Designing a minibinder against FliK

The target was FliK, the flagellar hook-length control protein, from Bacillaceae; the sequence used may be just one domain of it. Its site centered on two strands, Ile9 to Thr20 and Val32 to Gln37, with nearby loops and a stretch near the C-terminus. All structures and outcomes here came from prediction rather than measurement, and real binding may differ.

Target sequence: MSCCPEPQIVTVTTCNTFNTDQAAGDTPPGPVLIFSQATGSPSGYVTLTNFNASGDDANVSTDSTGLNIIATANPDNSVTVYVESLQELYVFSSTTGIQVLGQVTVQAIQTSRP

Starting binder: NNYVELVPPEYKGDTLDILVRFYEQKSPSEYELKEEELLRVPLVKGSKKSFSKSFKNGQTTEVEVTVN

Modelled complex:
């Protein structure tokens, strides 16, 4: 008779909006931190939604200098990618000085019991 | 801009504790911790807990925990 319960899958979903030029004079020079995991690195899905009002493509990278780009979305478009090791996510415009606005949704997959 | 930080979940018997930290950007390289929320979710299939925070700069952050 089986006495081992099946592990439960717990999903933590965050949705954070971004605007690289909010309020007058607020122009970030580079990738903006939008998500982090304090410890560990769960797998999950990242959805980048670039709103129609954006002036250029939006990018999500895993590093603060924008070298490891995992997703790029045109205005009025969304892109979803699977990430094996979620740690930090940064968002930025393909063209420096051009405003992008949208949201980043992260679905971090956790297990309820090891 | 604001960002959200997840603290790895901690299991306490029949509940799951998830700590979520919310940071506000004060400058291009500086963030300030504005709020911490502890979400306690029963470890029962279909359980959900959520939290949302809206900031004066027009940004919003939502967190939802779902047990499947």
């Amino acid at each position: 008779m089986s006495c081992c319960p099946e592990p439960q899958i717990v999903t933590v979903t965050t949705c954070n909006t971004f605007n690289t030029d909010q309020a007058a004079g607020d122009t970030p020079p580079g990738p903006v931190l939008i998500f982090s995991q304090a410890t560990g690195s769960p797998s999950g899905y990242v959805t980048l939604t670039n709103f129609n009002a954006s002036g250029d493509d939006a990018n999500v990278s895993t590093d603060s200098t924008g070298l490891n780009i995992i997703a790029t979305a045109n205005p009025d478009n969304s892109v979803t990618v699977y990430v094996e090791s979620l740690q930090e996510l940064y968002v930025f415009s393909s063209t420096t000085g051009i405003q992008v606005l949208g949201q980043v949704t992260v679905q971090a997959i956790q297990t309820s019991r090891p | 801009n604001n960002y959200v930080e997840l603290v790895p979940p901690e299991y306490k018997g029949d509940t799951l504790d998830i700590l979520v930290r919310f940071y506000e950007q004060k400058s291009p390289s500086e963030y300030e911790l504005k709020e911490e929320e502890l979400l306690r979710v029963p470890l029962v299939k279909g359980s959900k807990k959520s939290f949302s925070k809206s900031f004066k700069n027009g940004q919003t952050t939502e967190v939802e925990v779902t047990v499947n």

The 68-residue binder laid its first strand along FliK's Ile34 to Ala38 and its last along Ile9 to Thr17, pairing backbone to backbone. Each mutant carried two substitutions in the binder and was compared with the reference, the best design up to that point.

The binder with P8V and T60S was predicted to be comparable to the reference. Replacing the loop proline freed a backbone NH, and Val8 made a backbone hydrogen bond to target Thr39 where Pro8 had rested against it. Ser60 kept the last strand's bonds to target Thr17, which used the binder's backbone.

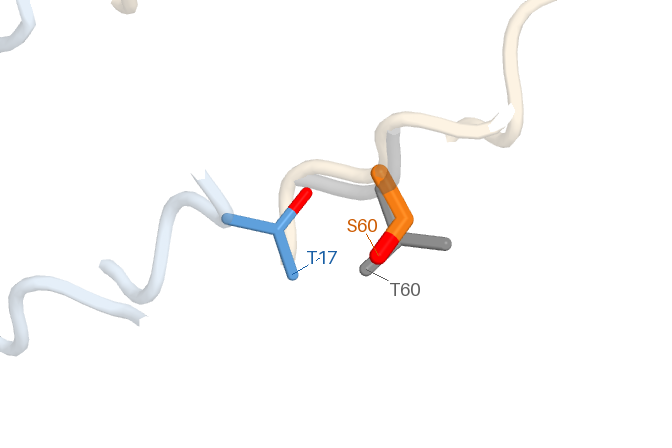
T60S beside target Thr17, with the old side chain in gray, the new one in orange and target residues in blue. In every panel, a dashed line is a polar contact in that particular model; the description keeps to bonds found in a majority of the models.

Next came Y11D and V63I, which tended to leave predicted binding alone. Asp11 gave up the tyrosine's hydrogen bond and packing with target Ser112, while the larger Ile63 reached target Val12 as well as Thr14. Either these changes offset each other or neither mattered much.

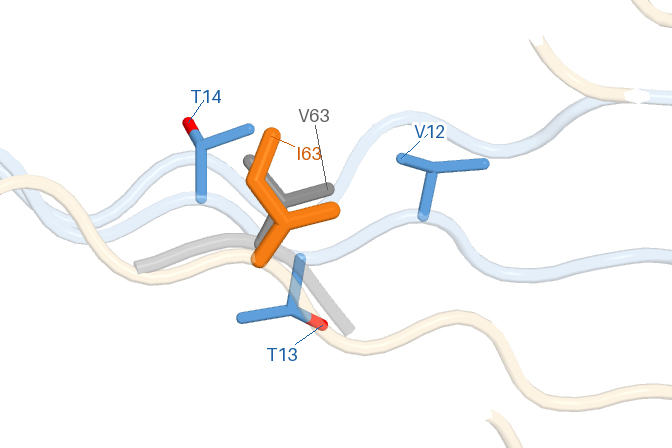
V63I with target Val12, Thr13 and Thr14.

For P8K with E64D, the prediction was no change. Lys8 made the same backbone bond to target Thr39 that valine had, and Asp64 stayed paired with target Thr13 despite its shorter side chain.

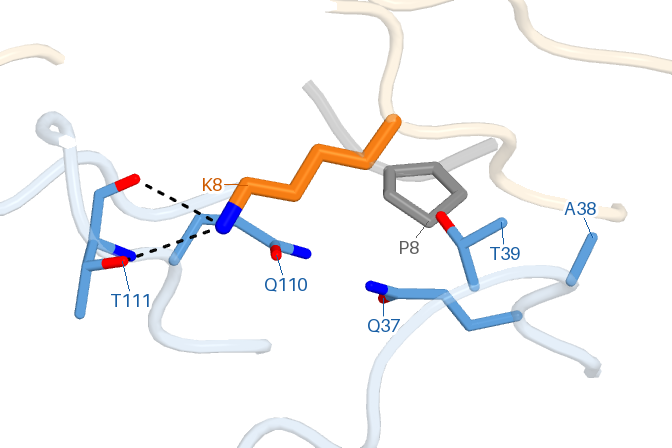
P8K near target Gln37, Thr39 and Gln110.

With N1S and L6F, the modelled binder performed like the reference. Ser1 lost the asparagine's hold on target Asn19 and Val32. Phe6 retained the leucine's contacts with target Val12, Thr14 and Phe35 and added Gln37, suggesting that this largely nonpolar patch had room for a ring.

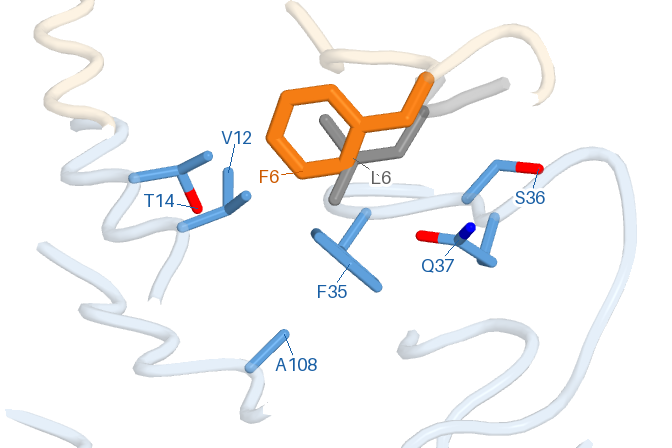
L6F among target Val12, Thr14, Phe35 and Gln37.

The mutant carrying L43I and N68V was also a predicted match for the reference. Loop residue 43 traded a backbone bond to target Gln8 for packing against it. At the binder's tip, Val68 stayed paired with target Ile9 and leaned on it, but lost the asparagine's additional hydrogen bonds to Ile9 and Thr11.

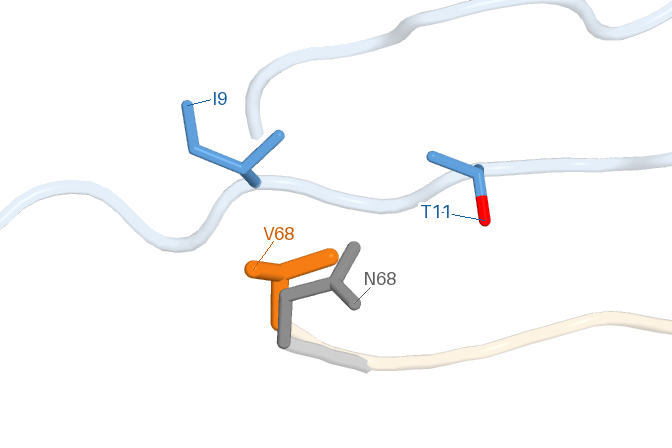
N68V beside target Ile9 and Thr11.

Y11Q together with V63Y worsened predicted binding. The model could not place this mutant reliably, so nothing could be said about what replaced the contacts with target Ser112 and Thr14. Since Tyr11 had been replaced before without evident cost, a bulky Tyr63 crowding the interface was a plausible but unproven cause.

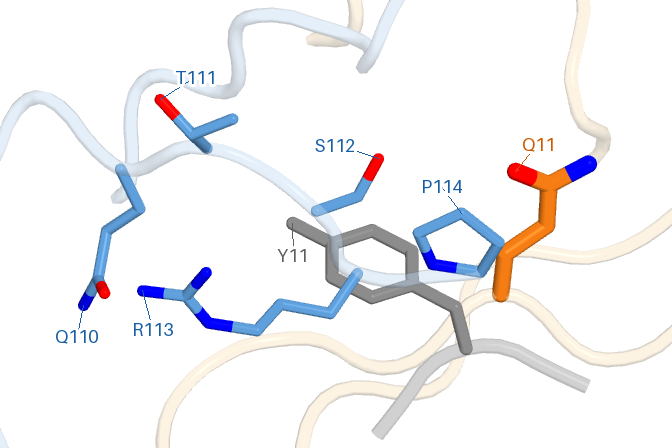
Y11Q near target Thr111, Ser112 and Arg113.

The computed verdict on G13W and P28Y was no change. The binder's Trp13, like the glycine, had no lasting contact with FliK. Its Tyr28 settled against target Pro29 and Gly30, where proline had only grazed Pro29, but this extra peripheral contact brought no evident benefit.

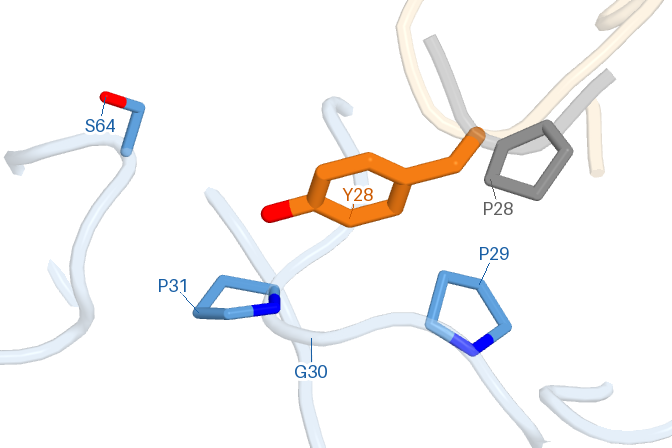
P28Y beside target Pro29 and Gly30.

Given L43Y and V65K, the binder underperformed the reference in the prediction, and its position on FliK was uncertain. Leu43 had bonded to target Gln8, and Val65 had sat against target Val12. A charged lysine would be a poor partner for that valine, though the tyrosine could also have been responsible.

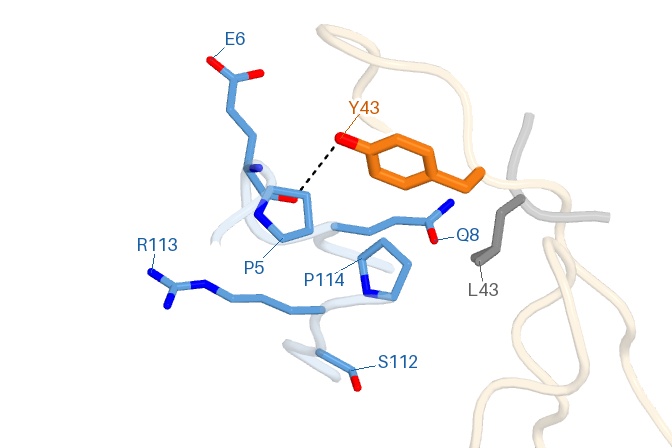
L43Y near target Glu6, Gln8 and Arg113.

The binder with N1E and E5S came out about level with the reference in the model. Glu1 let go of target Asn19 and Val32, and Ser5 only brushed target Ser36, where glutamate had covered Ser36 and Ala38. Neighboring backbone bonds to target Asn16 and Ile34 also went, so this end of the binder seemed to tolerate some fraying.

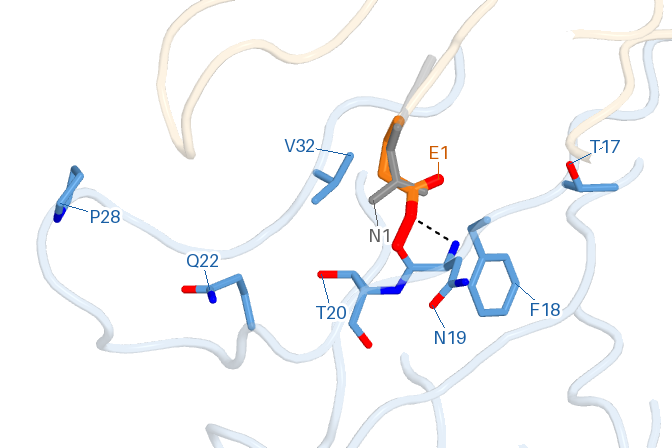
N1E near target Phe18, Asn19 and Val32.

E5L paired with E62M left expected binding much as it was. Leu5 lay across target Ser36, Gln37 and Ala38, and Met62 added packing on target Cys15 to the existing backbone pairing. Neither of these strand positions appeared to need its negative charge.

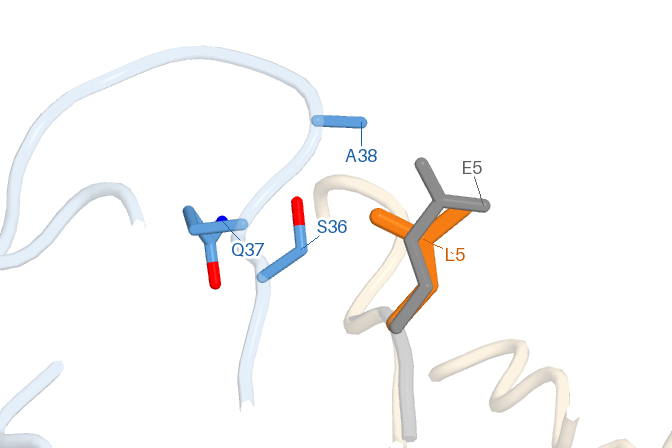
E5L against target Ser36, Gln37 and Ala38.

The prediction for Y3L with V7H was a gain. Leu3 kept the tyrosine's contacts with target Leu33 and Ile34 and also reached Phe35, while His7 rested on target Ala38, which valine had hardly touched. Between them, the binder's Leu6 drew away from target Thr14 and engaged Gln37. The first strand may have seated better overall, though neither substitution could be credited alone. This mutant became the reference.

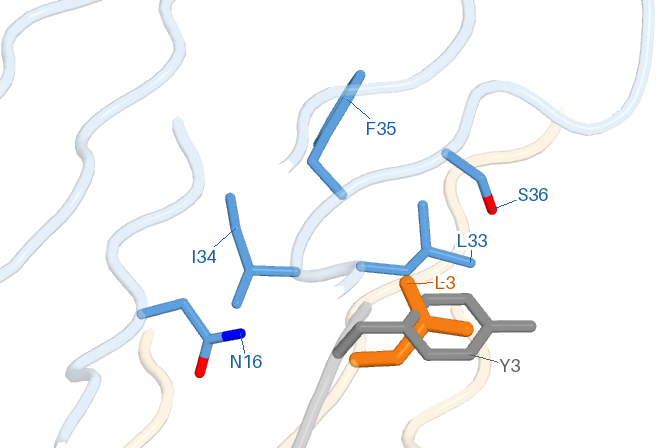
Y3L with target Leu33, Ile34 and Phe35.

On adding S52L and N68S, the modelled binder outperformed that reference. Residue 52 stayed clear of FliK before and after. Ser68 kept the hydrogen bonds to target Ile9 but lost the packing there and the bond to Thr11. The contacts did not explain the improvement. Both substitutions were carried forward.

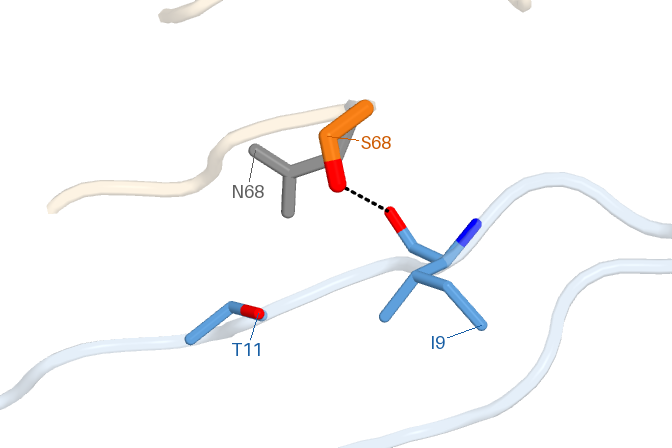
N68S beside target Ile9 and Thr11.

The binder with L6Y and V67L was predicted to be far weaker than the reference. Tyr6 kept the leucine's main contacts, reached target Ala108 and formed hydrogen bonds with Gln37 and Gln110. Leu67 shifted from target Gln8 to Val10, and the binder's Leu43 and Ser68 lost bonds nearby. Phenylalanine had been tolerated at position 6, so the added hydroxyl or the disturbed end of the last strand may have been to blame. New hydrogen bonds did not guarantee a better design.

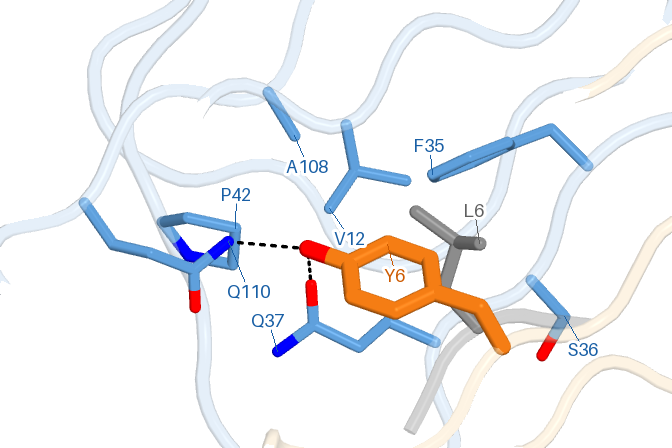
L6Y among target Val12, Phe35, Gln37, Ala108 and Gln110.

Then came P8D and F51Y, which improved predicted binding. Asp8 both touched target Thr39, as proline had, and bonded to it through the backbone, while residue 51 remained off the interface. Valine and lysine had made that bond without a gain, so it was unlikely to be the whole explanation. The aspartate's charge or an effect of Tyr51 on the binder's fold might have contributed. This became the new reference.

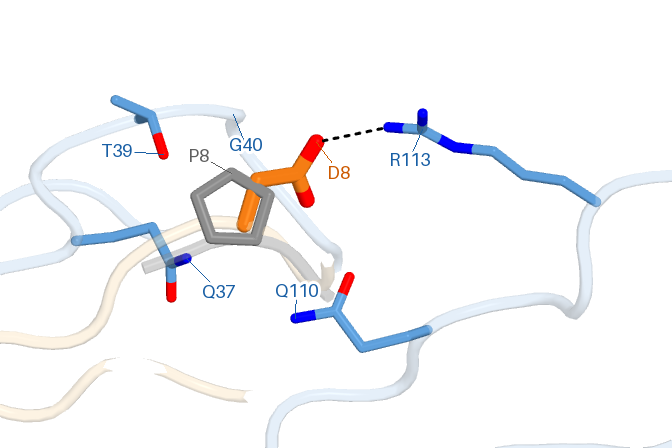
P8D near target Thr39, Gly40 and Arg113.

For L6K with V63I, the computed result was a large loss. Lys6 still touched target Val12 and Phe35 and bonded to Gln37, but no longer met Thr14. Ile63 sat on target Thr14 just as valine had, and had been tolerated earlier. That pointed toward the lysine, probably because burying a charge against nonpolar residues is costly.

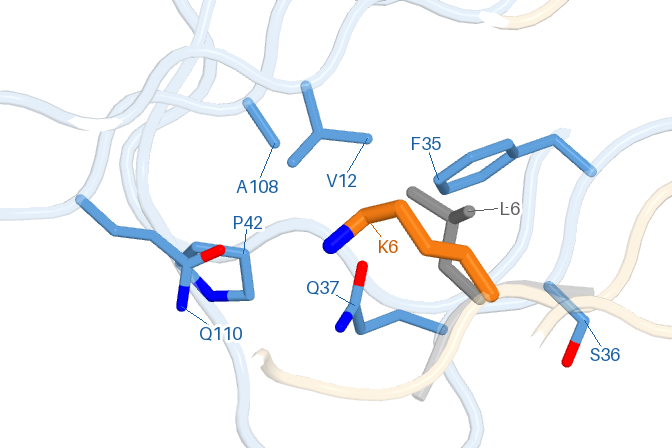
L6K among target Val12, Phe35 and Gln37.

With Y31F and K45I, the binder was expected to underperform the reference. Phe31 lay against target Leu33 but lacked the hydroxyl with which tyrosine had bonded to its backbone, and Ile45 lost the lysine's faint contact with target Gln8. The missing bond may have mattered, although it had also vanished in the Y11D and V63I mutant without apparent harm.

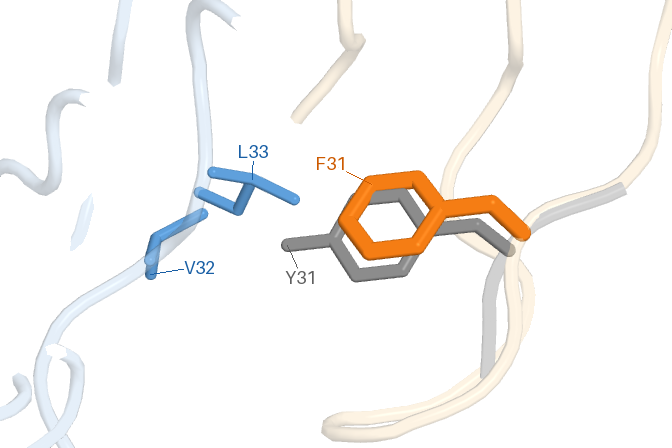
Y31F beside target Val32 and Leu33.

The mutant carrying E5D and H7Y was a far weaker predicted binder than the reference. Asp5 replaced the glutamate's packing on target Ser36 and Ala38 with a hydrogen bond to Ser36, while Tyr7 stayed on Ala38 like the histidine. Serine had shed similar packing harmlessly, so the contacts gave no clear account of the drop. Aspartate's poor fit to strands was one possibility, and the bulk of Tyr7 another.

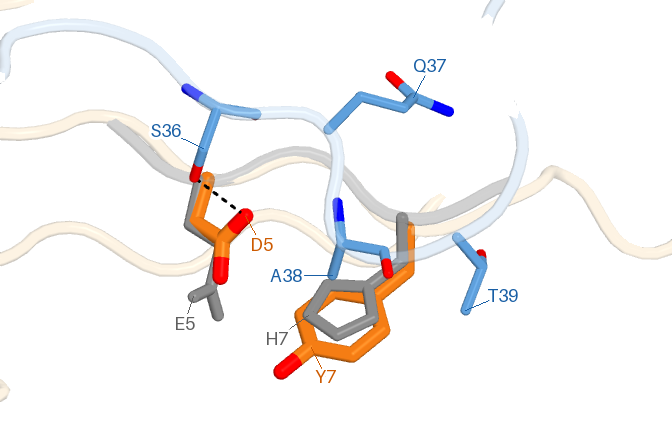
E5D and H7Y along target Ser36, Gln37, Ala38 and Thr39.

L3V combined with D8L worsened predicted binding. Val3 touched the same target residues as leucine, Leu33 to Phe35, and Leu8 kept its hold on target Thr39 while adding Gly40. With so little changed there, a looser fit of the smaller valine or the loss of the aspartate's charge could only be suspected.

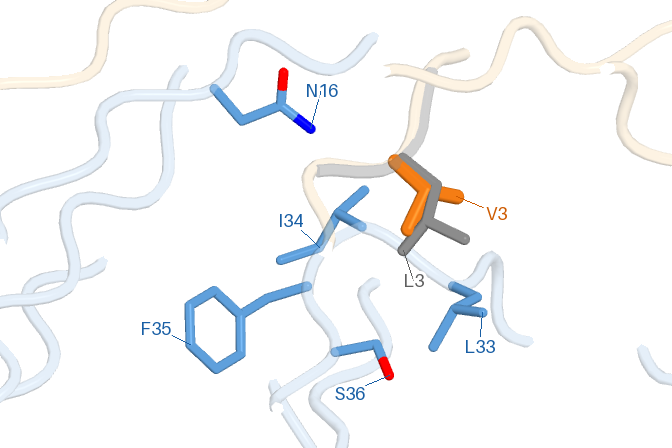
L3V with target Leu33, Ile34 and Phe35.

The best design overall was therefore the one that added P8D and F51Y to Y3L, V7H, S52L and N68S. It was predicted to bind far better than the starting binder, with a confidently modelled interface.

Final binder: NNLVELHDPEYKGDTLDILVRFYEQKSPSEYELKEEELLRVPLVKGSKKSYLKSFKNGQTTEVEVTVS

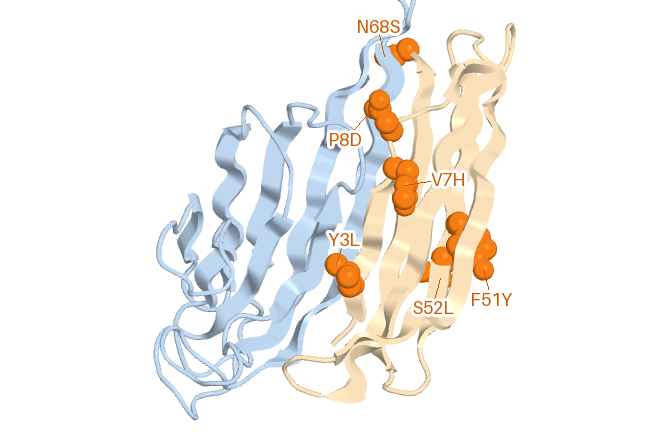
The final complex, with the target in pale blue, the binder in pale orange and side chains that differ from the start as orange spheres.

The predictions favored a binder that paired its backbone with both FliK strands and covered the largely nonpolar surface between them. That meant hydrophobic side chains at binder positions 4, 6, 63 and 65, facing target Val12, Thr14 and Phe35. Leucine or phenylalanine suited position 6, and valine or isoleucine suited 63. The preferred design also had Leu3 against target Leu33 to Phe35, His7 on Ala38, Asp8 at Thr39, Tyr31 bonded to Leu33 and Ser68 at Ile9, although none was tested alone. Binder positions 1, 60, 62 and 64 accepted the changes tried.

The clearest thing to avoid was charge in the nonpolar patch, as with lysine at binder position 6 or 65. Tyrosine at 6 or 63, a larger residue at 67, and Asp5 with Tyr7 also appeared in mutants predicted to bind worse. Extra contacts around the rim counted for little in these models, which seemed to reward well-seated strands and a snug, uncharged center.